# Side-chain replacements in a minibinder against the antitoxin HicB

Target, HicB: MRYPIKLKQDGKFFLVTFPDIPEAITQGEGEEQALHAAKEALETALDFYFEENRIVPSPSLLKRKQRYVELPVSLAAKVLLLNEMLRQKVRPAELARRLHTTPQEINRLTNIRHTSKIDGIADAMKALGKTLQISAANDLAA

Starting binder, 76 residues: SVYEKILDAFLELLKENEALGGYERYVELIEDVIEKMESERVKVKMAKYLVRSYAKAYGIDPKKVEEMLKKVLEEN

Predicted complex (target, then binder):
């Protein structure tokens, strides 16, 4: 999950915005600090989306050589789970019943600050009629 | 409003720590985003997330941020 960013230079500061995530706005002094701040801003905005039960917008297609922030794979899996639960209007208690577990365990799967096992997220997705598919691609070096 | 007071108090915190940077430009954009949110509760929650994120990016002591937030919320 790679979210495009826009960098706008204003003197020595770089303003960072996310076309797909309006709430993710930040800045940095110099490009490196701005990119670091962008990662934090995206994760902070996503924490808000999870807390407010908001569908996380899918990333737009990257244009050639467009800058982006990539979500950690674990967070990307949680975004998929949150969005599917919201689309189907399945609450944690119902999903917990399907999985023979507790609502607290489901709440941990949809908490970006909690470490979760990938198989736990995959099992939850299967209970929603979805299969997580994983692939490896060549790294976009540079 | 309470979210505006949070953003203003954080501005003062940044001035006190000589970390203002381009925050004034950032605040202009963030206020436009927050103003469109559906309720004061959501606006306040988003403002809290944003000042915490900005403080982390700029290395501001998180204890100072939480003390500032506590004061603003207790006064309002």
């Amino acid at each position: 999950m790679r979210y495009p960013i826009k960098l706008k230079q204003d003197g020595k500061f770089f303003l960072v915005t996310f076309p797909d995530i309006p709430e993710a706005i930040t800045q940095g002094e110099g490009e490196e600090q701005a990119l670091h701040a962008a990662k934090e801003a995206l994760e902070t905005a996503l924490d808000f989306y999870f807390e407010e039960n908001r569908i996380v917008p899918s990333p737009s297609l990257l244009k050639r050589k467009q800058r982006y922030v990539e979500l950690p794979v674990s967070l990307a899996a949680k975004v998929l789970l949150l969005n599917e639960m919201l689309r189907q209007k399945v609450r944690p208690a119902e999903l917990a019943r399907r999985l023979h577990t507790t609502p607290q365990e489901i709440n941990r799967l949809t908490n970006i600050r909690h470490t979760s096992k990938i198989d736990g997220i995959a099992d939850a997705m299967k209970a929603l009629g979805k299969t997580l598919q994983i692939s490896a691609a060549n790294d976009l070096a540079a | 409003s309470v979210y505006e007071k949070i953003l203003d108090a954080f501005l003062e915190l940044l001035k006190e720590n000589e970390a203002l940077g381009g925050y004034e430009r950032y605040v202009e954009l963030i206020e436009d985003v927050i103003e469109k949110m559906e309720s004061e509760r959501v606006k306040v929650k988003m403002a809290k997330y944003l000042v915490r994120s900005y403080a982390k990016a700029y290395g501001i002591d998180p204890k100072k941020v939480e003390e500032m937030l506590k004061k603003v919320l207790e006064e309002n």

The site on HicB had a strand side, with Leu15, Ile25, Thr26 and Gln27, and a helical side, with Thr44 and Phe48 among the acidic Glu40, Glu51 and Glu52. Target loops added Glu23 and Arg54. The starting binder laid its second helix mainly against the strands and its third mainly against the helical side, with the connecting loop near target Arg54.

All structures and effects described here came from computation, and none was measured in an experiment. Each mutant was made from the template, meaning the best binder up to that point, and every replacement was in the binder.

1. Glutamate 38 to lysine: a worse binder, by prediction. In the template, this loop glutamate formed a salt bridge with target Arg54. Lysine would have put like charges together, a plausible reason for the loss, although the mutant could not be placed reliably on the target.

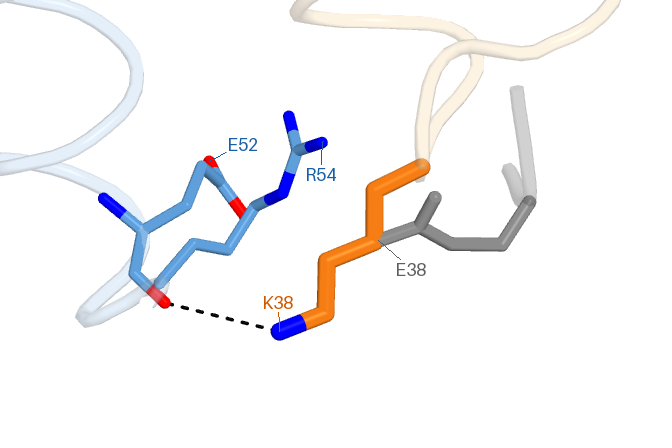
Glutamate 38 to lysine, with the old side chain in gray, the new one in orange, and target Glu52 and Arg54 in blue. These views use one predicted model apiece and draw its polar contacts as dashes; only those that persist from model to model count as bonds in the text.

2. The valine 42 to threonine mutant showed greatly reduced predicted binding. The valine, in the third helix, rested against target Phe48, and no dependable complex emerged with threonine. Since the two side chains are similar in size, the likely cost was a hydroxyl group where the aromatic ring favored a methyl.

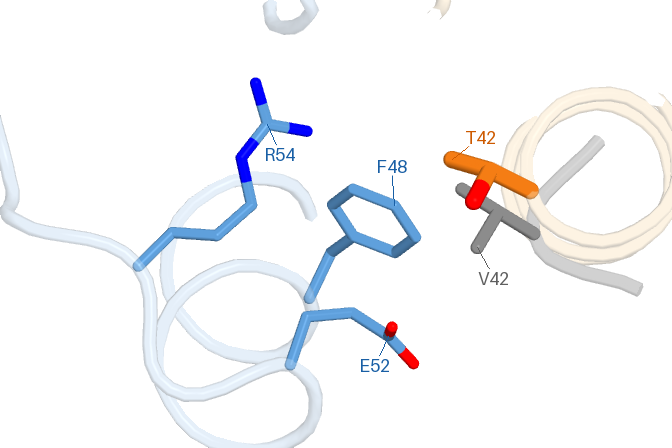
Valine 42 to threonine, with target Phe48, Glu52 and Arg54.

3. Changing glutamate 38 to lysine, arginine 41 to lysine and serine 53 to glutamate seemed to hurt modelled binding badly. The first two residues had formed salt bridges with target Arg54 and Glu52, respectively, and the serine had hydrogen-bonded to target Thr44. The mutant's placement was uncertain. It fared worse than the lysine at position 38 alone, suggesting a further cost from one or both of the other replacements.

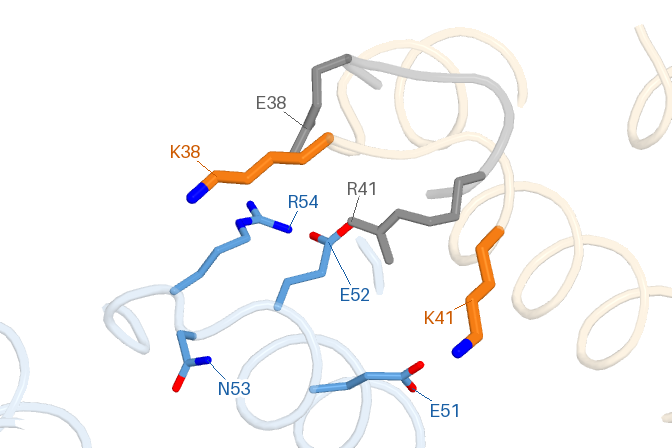
Glutamate 38 to lysine and arginine 41 to lysine, with target Glu51, Glu52, Asn53 and Arg54.

4. Arginine 25 to phenylalanine, isoleucine 30 to leucine and tyrosine 49 to leucine, assessed together against the target: a loss in predicted affinity. The arginine had been near the like-charged target Lys8, the isoleucine against target Ile25, and the tyrosine across target Thr44, Asp47 and Phe48. Disturbed packing may have outweighed any relief of repulsion, but there was no trustworthy structure to confirm this.

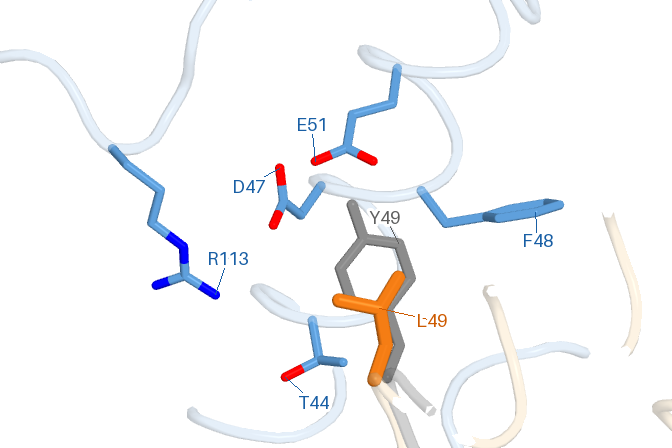
Tyrosine 49 to leucine, with target Thr44, Asp47, Phe48 and Glu51.

5. Glutamate 38 to tyrosine: a much worse binder in the computation. Tyrosine could not keep the salt bridge to target Arg54, and its own contacts were left unresolved. Because this neutral ring did more harm than lysine, charge alone seemed an incomplete explanation, and bulk or loop shape probably mattered too.

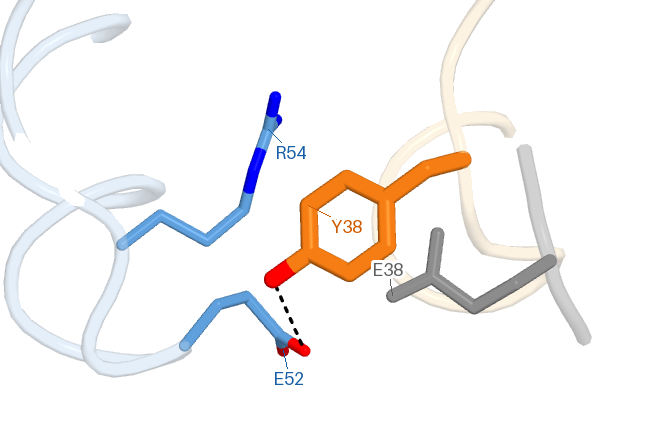
Glutamate 38 to tyrosine, with target Glu52 and Arg54.

6. The mutant combining serine 39 to threonine and tyrosine 58 to arginine showed improved predicted binding. Position 39 made no consistent target contact before or after. At position 58, a hydrogen bond to target Gln27 gave way to packing against target Phe13 and Gln27, while binder Ile30 and Lys56 lost packing contacts. Arginine's long, flat-ended side chain can lie well against an aromatic ring, which may have helped, but neither replacement was tested alone. This mutant became the template.

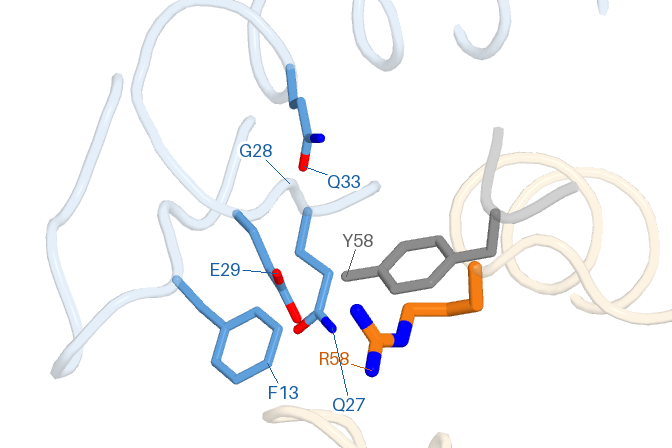
Tyrosine 58 to arginine, with target Phe13, Gln27 and Glu29.

7. The leucine 50 to glutamine change seemed to help predicted binding. Leucine had only grazed target Glu23, whereas glutamine hydrogen-bonded to the backbone of target Ile25. Elsewhere, binder Arg41 gained a salt bridge to target Glu51, and binder Lys45 lost one to target Glu52. Leucine may simply have been an awkward shape beside this stretch of backbone. The glutamine was carried forward.

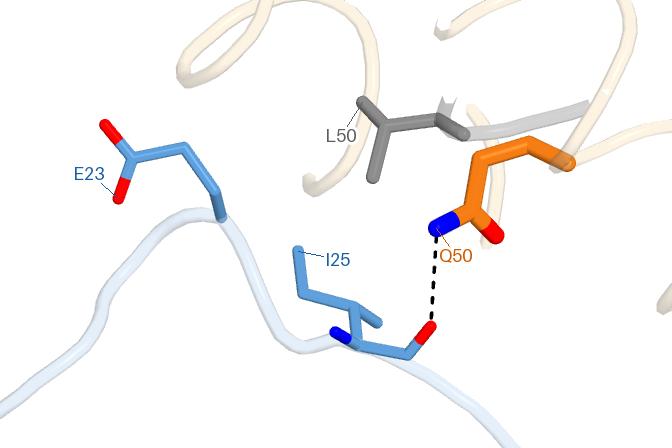
Leucine 50 to glutamine, with target Glu23 and Ile25.

8. Glutamine 50 to valine, assessed against the target: essentially no change in computed affinity. Valine gave up the hydrogen bond to target Ile25 and found no lasting partner. Binder Met37 and Tyr49 gained packing, while binder Tyr26 and Val33 lost some. The hydrogen bond thus appeared dispensable, and the preceding gain may have owed something to removing leucine. The template kept glutamine.

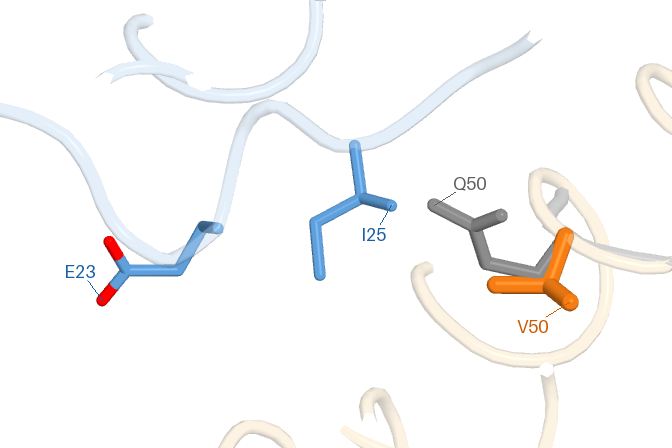
Glutamine 50 to valine, with target Glu23 and Ile25.

9. Arginine 41 to lysine: a better binder, as modelled. Both residues formed a salt bridge with target Glu51, so that contact did not explain the gain. It may have come from small adjustments in the nearby loop, where binder Thr39 gained a hydrogen bond to target Glu52 and binder Met37 settled against target Glu23. The lysine joined the template.

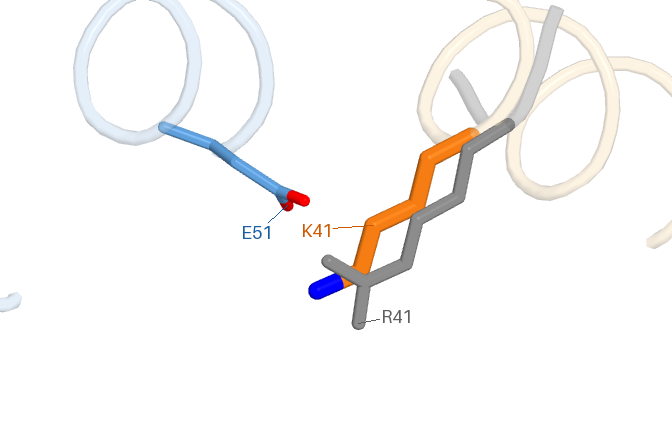
Arginine 41 to lysine, with target Glu51.

10. The tyrosine 49 to glutamate mutant showed sharply reduced binding in the prediction. The ring had lain against target Thr44, whereas glutamate only brushed target Thr44 and Phe48. The binder's loop also lost contacts with target Glu52 and Arg54. Exchanging a broad packing surface for a negative charge probably suited this already acidic target helix poorly.

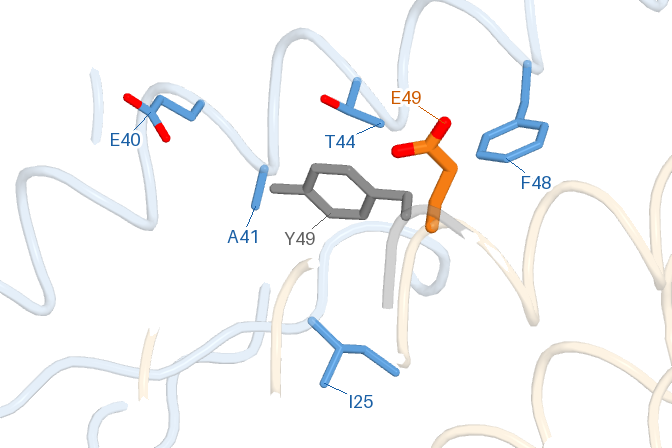
Tyrosine 49 to glutamate, with target Glu40, Ala41, Thr44 and Phe48.

11. Changing tyrosine 26 to asparagine, valine 42 to leucine and methionine 46 to arginine seemed to hurt computed binding severely. The tyrosine had covered target Leu15, Ile25 and Gln27, and the valine and methionine had both touched target Phe48. No reliable arrangement was found for the mutant. A lost ring, a bulkier side chain or a charge in a nonpolar patch could each have been responsible.

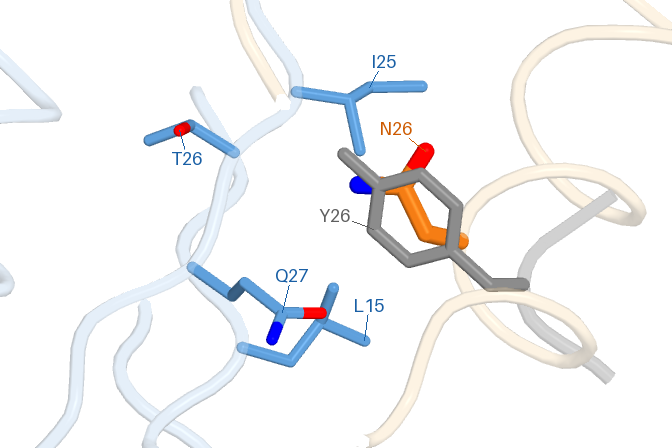
Tyrosine 26 to asparagine, with target Leu15, Ile25, Thr26 and Gln27.

12. Methionine 37 to proline, assessed against the target: a large loss in predicted affinity. Methionine had reached from the loop to target Glu23 and Phe48, while proline made only glancing contact with target Glu52. Binder Leu29 and Glu38 lost packing as well. Proline probably lacked the reach needed here, and its constrained backbone may have distorted the loop.

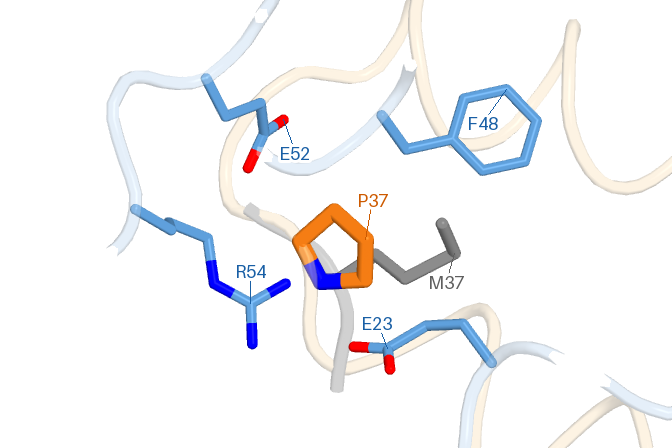
Methionine 37 to proline, with target Glu23, Phe48, Glu52 and Arg54.

13. Valine 33 to leucine with glutamate 38 to aspartate: a far worse binder, by prediction. Leucine kept the valine's contacts with target Pro22 and Glu23 but lost target Ile25. In this template the glutamate lay against target Glu52 and Arg54, with a backbone hydrogen bond to the former, and the shorter aspartate held none of these contacts. Binder Met37 and Thr39 also lost contacts, suggesting that one or both replacements had loosened the loop.

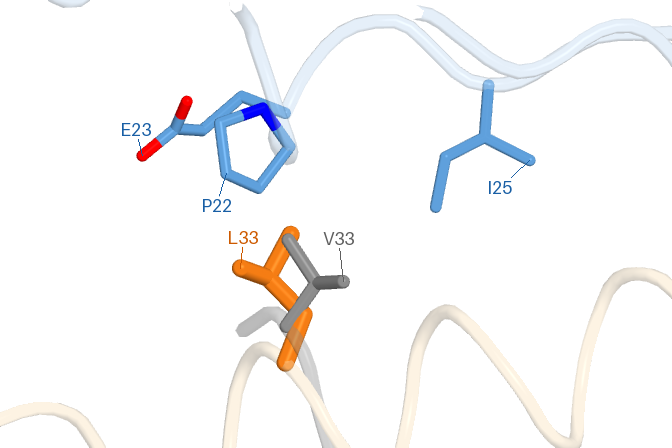
Valine 33 to leucine, with target Pro22, Glu23 and Ile25.

14. The arginine 58 to glutamine mutant showed reduced modelled binding. Arginine had leaned on target Phe13 and hydrogen-bonded to target Gln27, whereas glutamine bonded only to the latter's backbone. The binder shifted, and its Tyr26 and Val33 lost contacts with the target strands. The longer arginine may therefore have helped hold the whole binder in position.

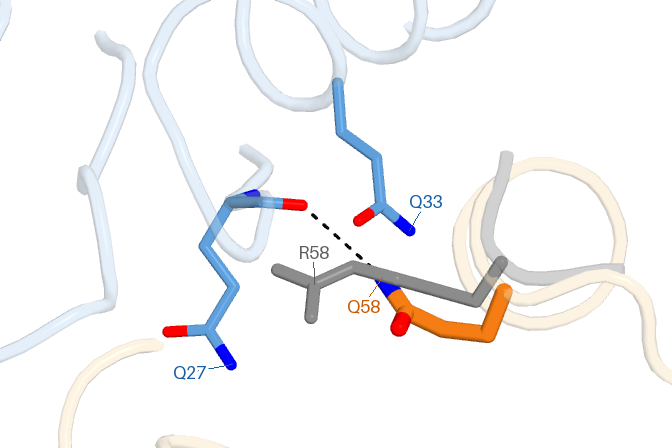
Arginine 58 to glutamine, with the old binder laid onto the new pose beside target Gln27 and Gln33.

15. The valine 33 to glutamate change seemed to hurt predicted binding greatly. Valine had fitted against target Pro22, Glu23 and Ile25, and glutamate retained only the last of these. The binder's loop also lost contacts with target Phe48 and Glu52. A carboxylate was probably unwelcome between nonpolar side chains and next to the acidic target Glu23.

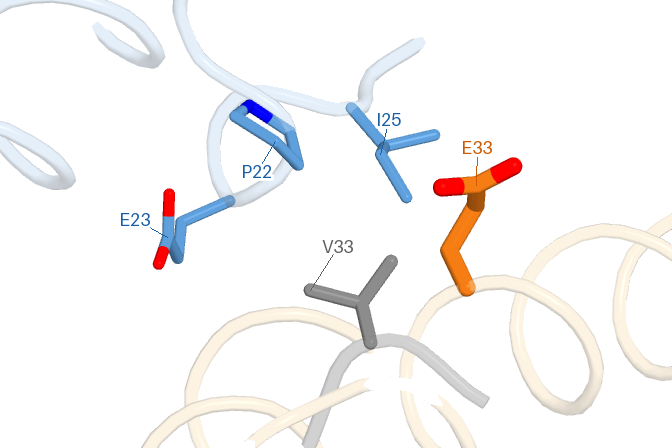
Valine 33 to glutamate, with target Pro22, Glu23 and Ile25.

16. Methionine 37 to isoleucine, glutamate 38 to proline and tyrosine 49 to phenylalanine, assessed together: a gain in computed affinity. Isoleucine stayed on target Glu23 but did not reach target Phe48. Proline kept the packing against target Glu52 and Arg54, giving up a backbone hydrogen bond but removing a negative charge beside that glutamate. Phenylalanine touched target Glu40 and Ala41 in addition to Thr44. Less repulsion, a stiffer loop and wider ring contact were all plausible contributors that could not be separated. All three replacements entered the template.

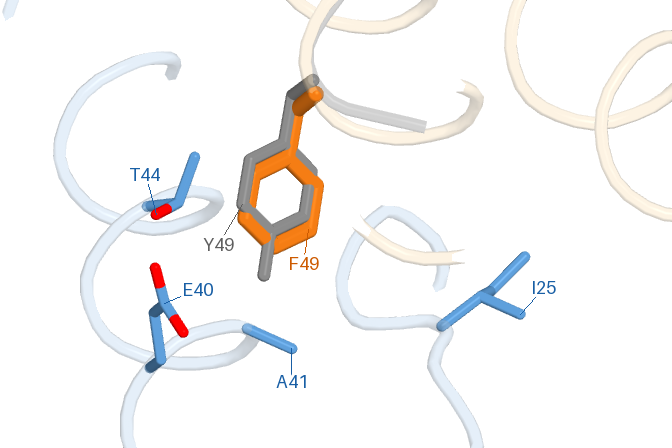
Tyrosine 49 to phenylalanine, with target Ile25, Glu40, Ala41 and Thr44.

17. Glutamine 50 to isoleucine with serine 53 to arginine: a much worse binder, as modelled. The glutamine had hydrogen-bonded to the backbone of target Ile25, and the serine to target Thr26. The mutant had no well-defined position on the target. Since valine had been tolerated at position 50, crowding by arginine at position 53 was the likelier cause, although it was not tested alone.

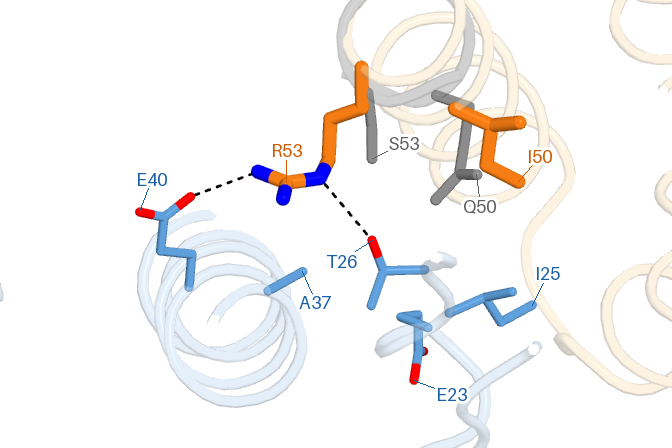
Serine 53 to arginine and glutamine 50 to isoleucine, with target Glu23, Ile25, Thr26 and Glu40.

18. The mutant combining tyrosine 26 to tryptophan and lysine 45 to methionine showed roughly unchanged predicted binding. Tryptophan lost the tyrosine's packing against target Leu15 and Ile25 and only skimmed target Gln27. Methionine lay against target Phe48 and Glu51 as lysine had, without the salt bridge. Binder Gln50 gained packing and binder Phe49 lost some, so the contacts did not explain why the cost was negligible. Neither replacement was kept.

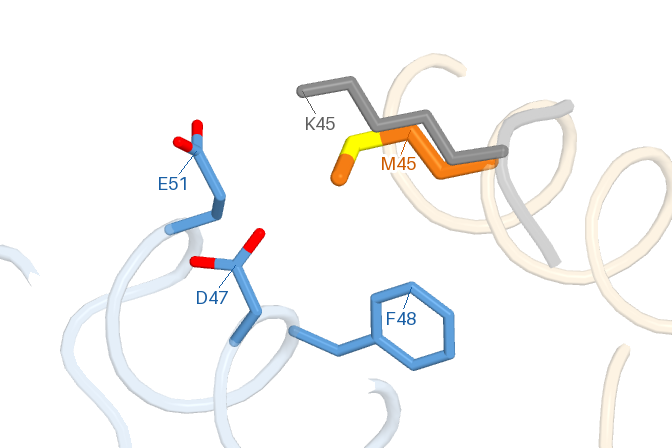
Lysine 45 to methionine, with target Asp47, Phe48 and Glu51.

19. The leucine 29 to isoleucine change seemed to do little or nothing to computed binding. Leucine had rested on target Leu15 and Ile25, which isoleucine touched only lightly. Close packing here was apparently not critical, at least with a nonpolar residue of the same size. The template kept leucine.

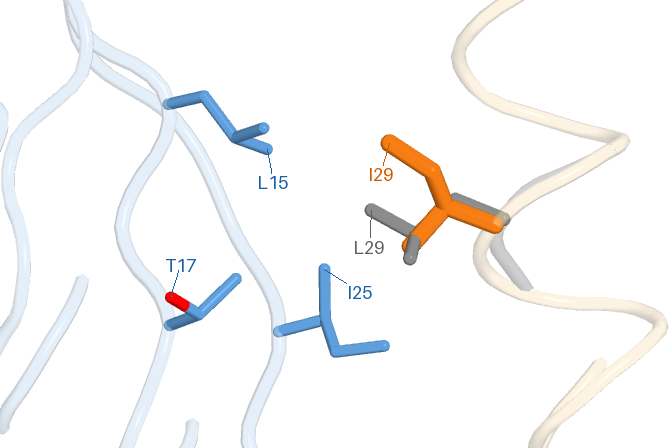
Leucine 29 to isoleucine, with target Leu15, Thr17 and Ile25.

The best design overall was mutant 16, predicted to bind far better than the starting design and modelled with a confident interface. Its new residues were Ile37, Pro38, Thr39, Lys41, Phe49, Gln50 and Arg58.

Final binder: SVYEKILDAFLELLKENEALGGYERYVELIEDVIEKIPTEKVKVKMAKFQVRSYAKARGIDPKKVEEMLKKVLEEN

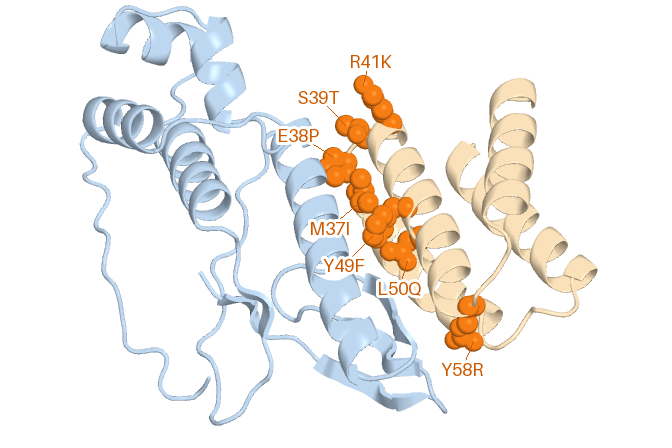
The whole final complex, with the target in pale blue, the binder in pale orange, and side chains that differ from the start as orange spheres.

Against HicB, the predictions favored a nonpolar center spanning both sides of the site. Binder Tyr26, Leu29, Ile30 and Val33 gathered around target Ile25, binder Val42 and Met46 met target Phe48, and binder Phe49 lay over target Thr44. Single replacements gave the clearest support for a compact nonpolar residue at binder positions 33 and 42 and for a ring rather than an acid at 49. Positions 26, 29 and 45 tolerated the tryptophan, isoleucine and methionine tried there.

Around that center, the predictions favored binder Lys41 facing target Glu51, and binder Arg58 reaching target Phe13 and Gln27. Glutamine or valine served at binder position 50, and the small serine at 53 was never improved upon. The binder's loop did best with a sizable nonpolar residue at 37, proline at 38 and threonine at 39 hydrogen-bonding to target Glu52, although those residues all arrived in combined mutants.

The predictions argued against acids at binder positions 33 and 49, a hydroxyl at 42, proline at 37, lysine or tyrosine at 38, and the shorter, neutral glutamine at 58. With less certainty, because other replacements came with them, they also disfavored long charged side chains at 46 and 53.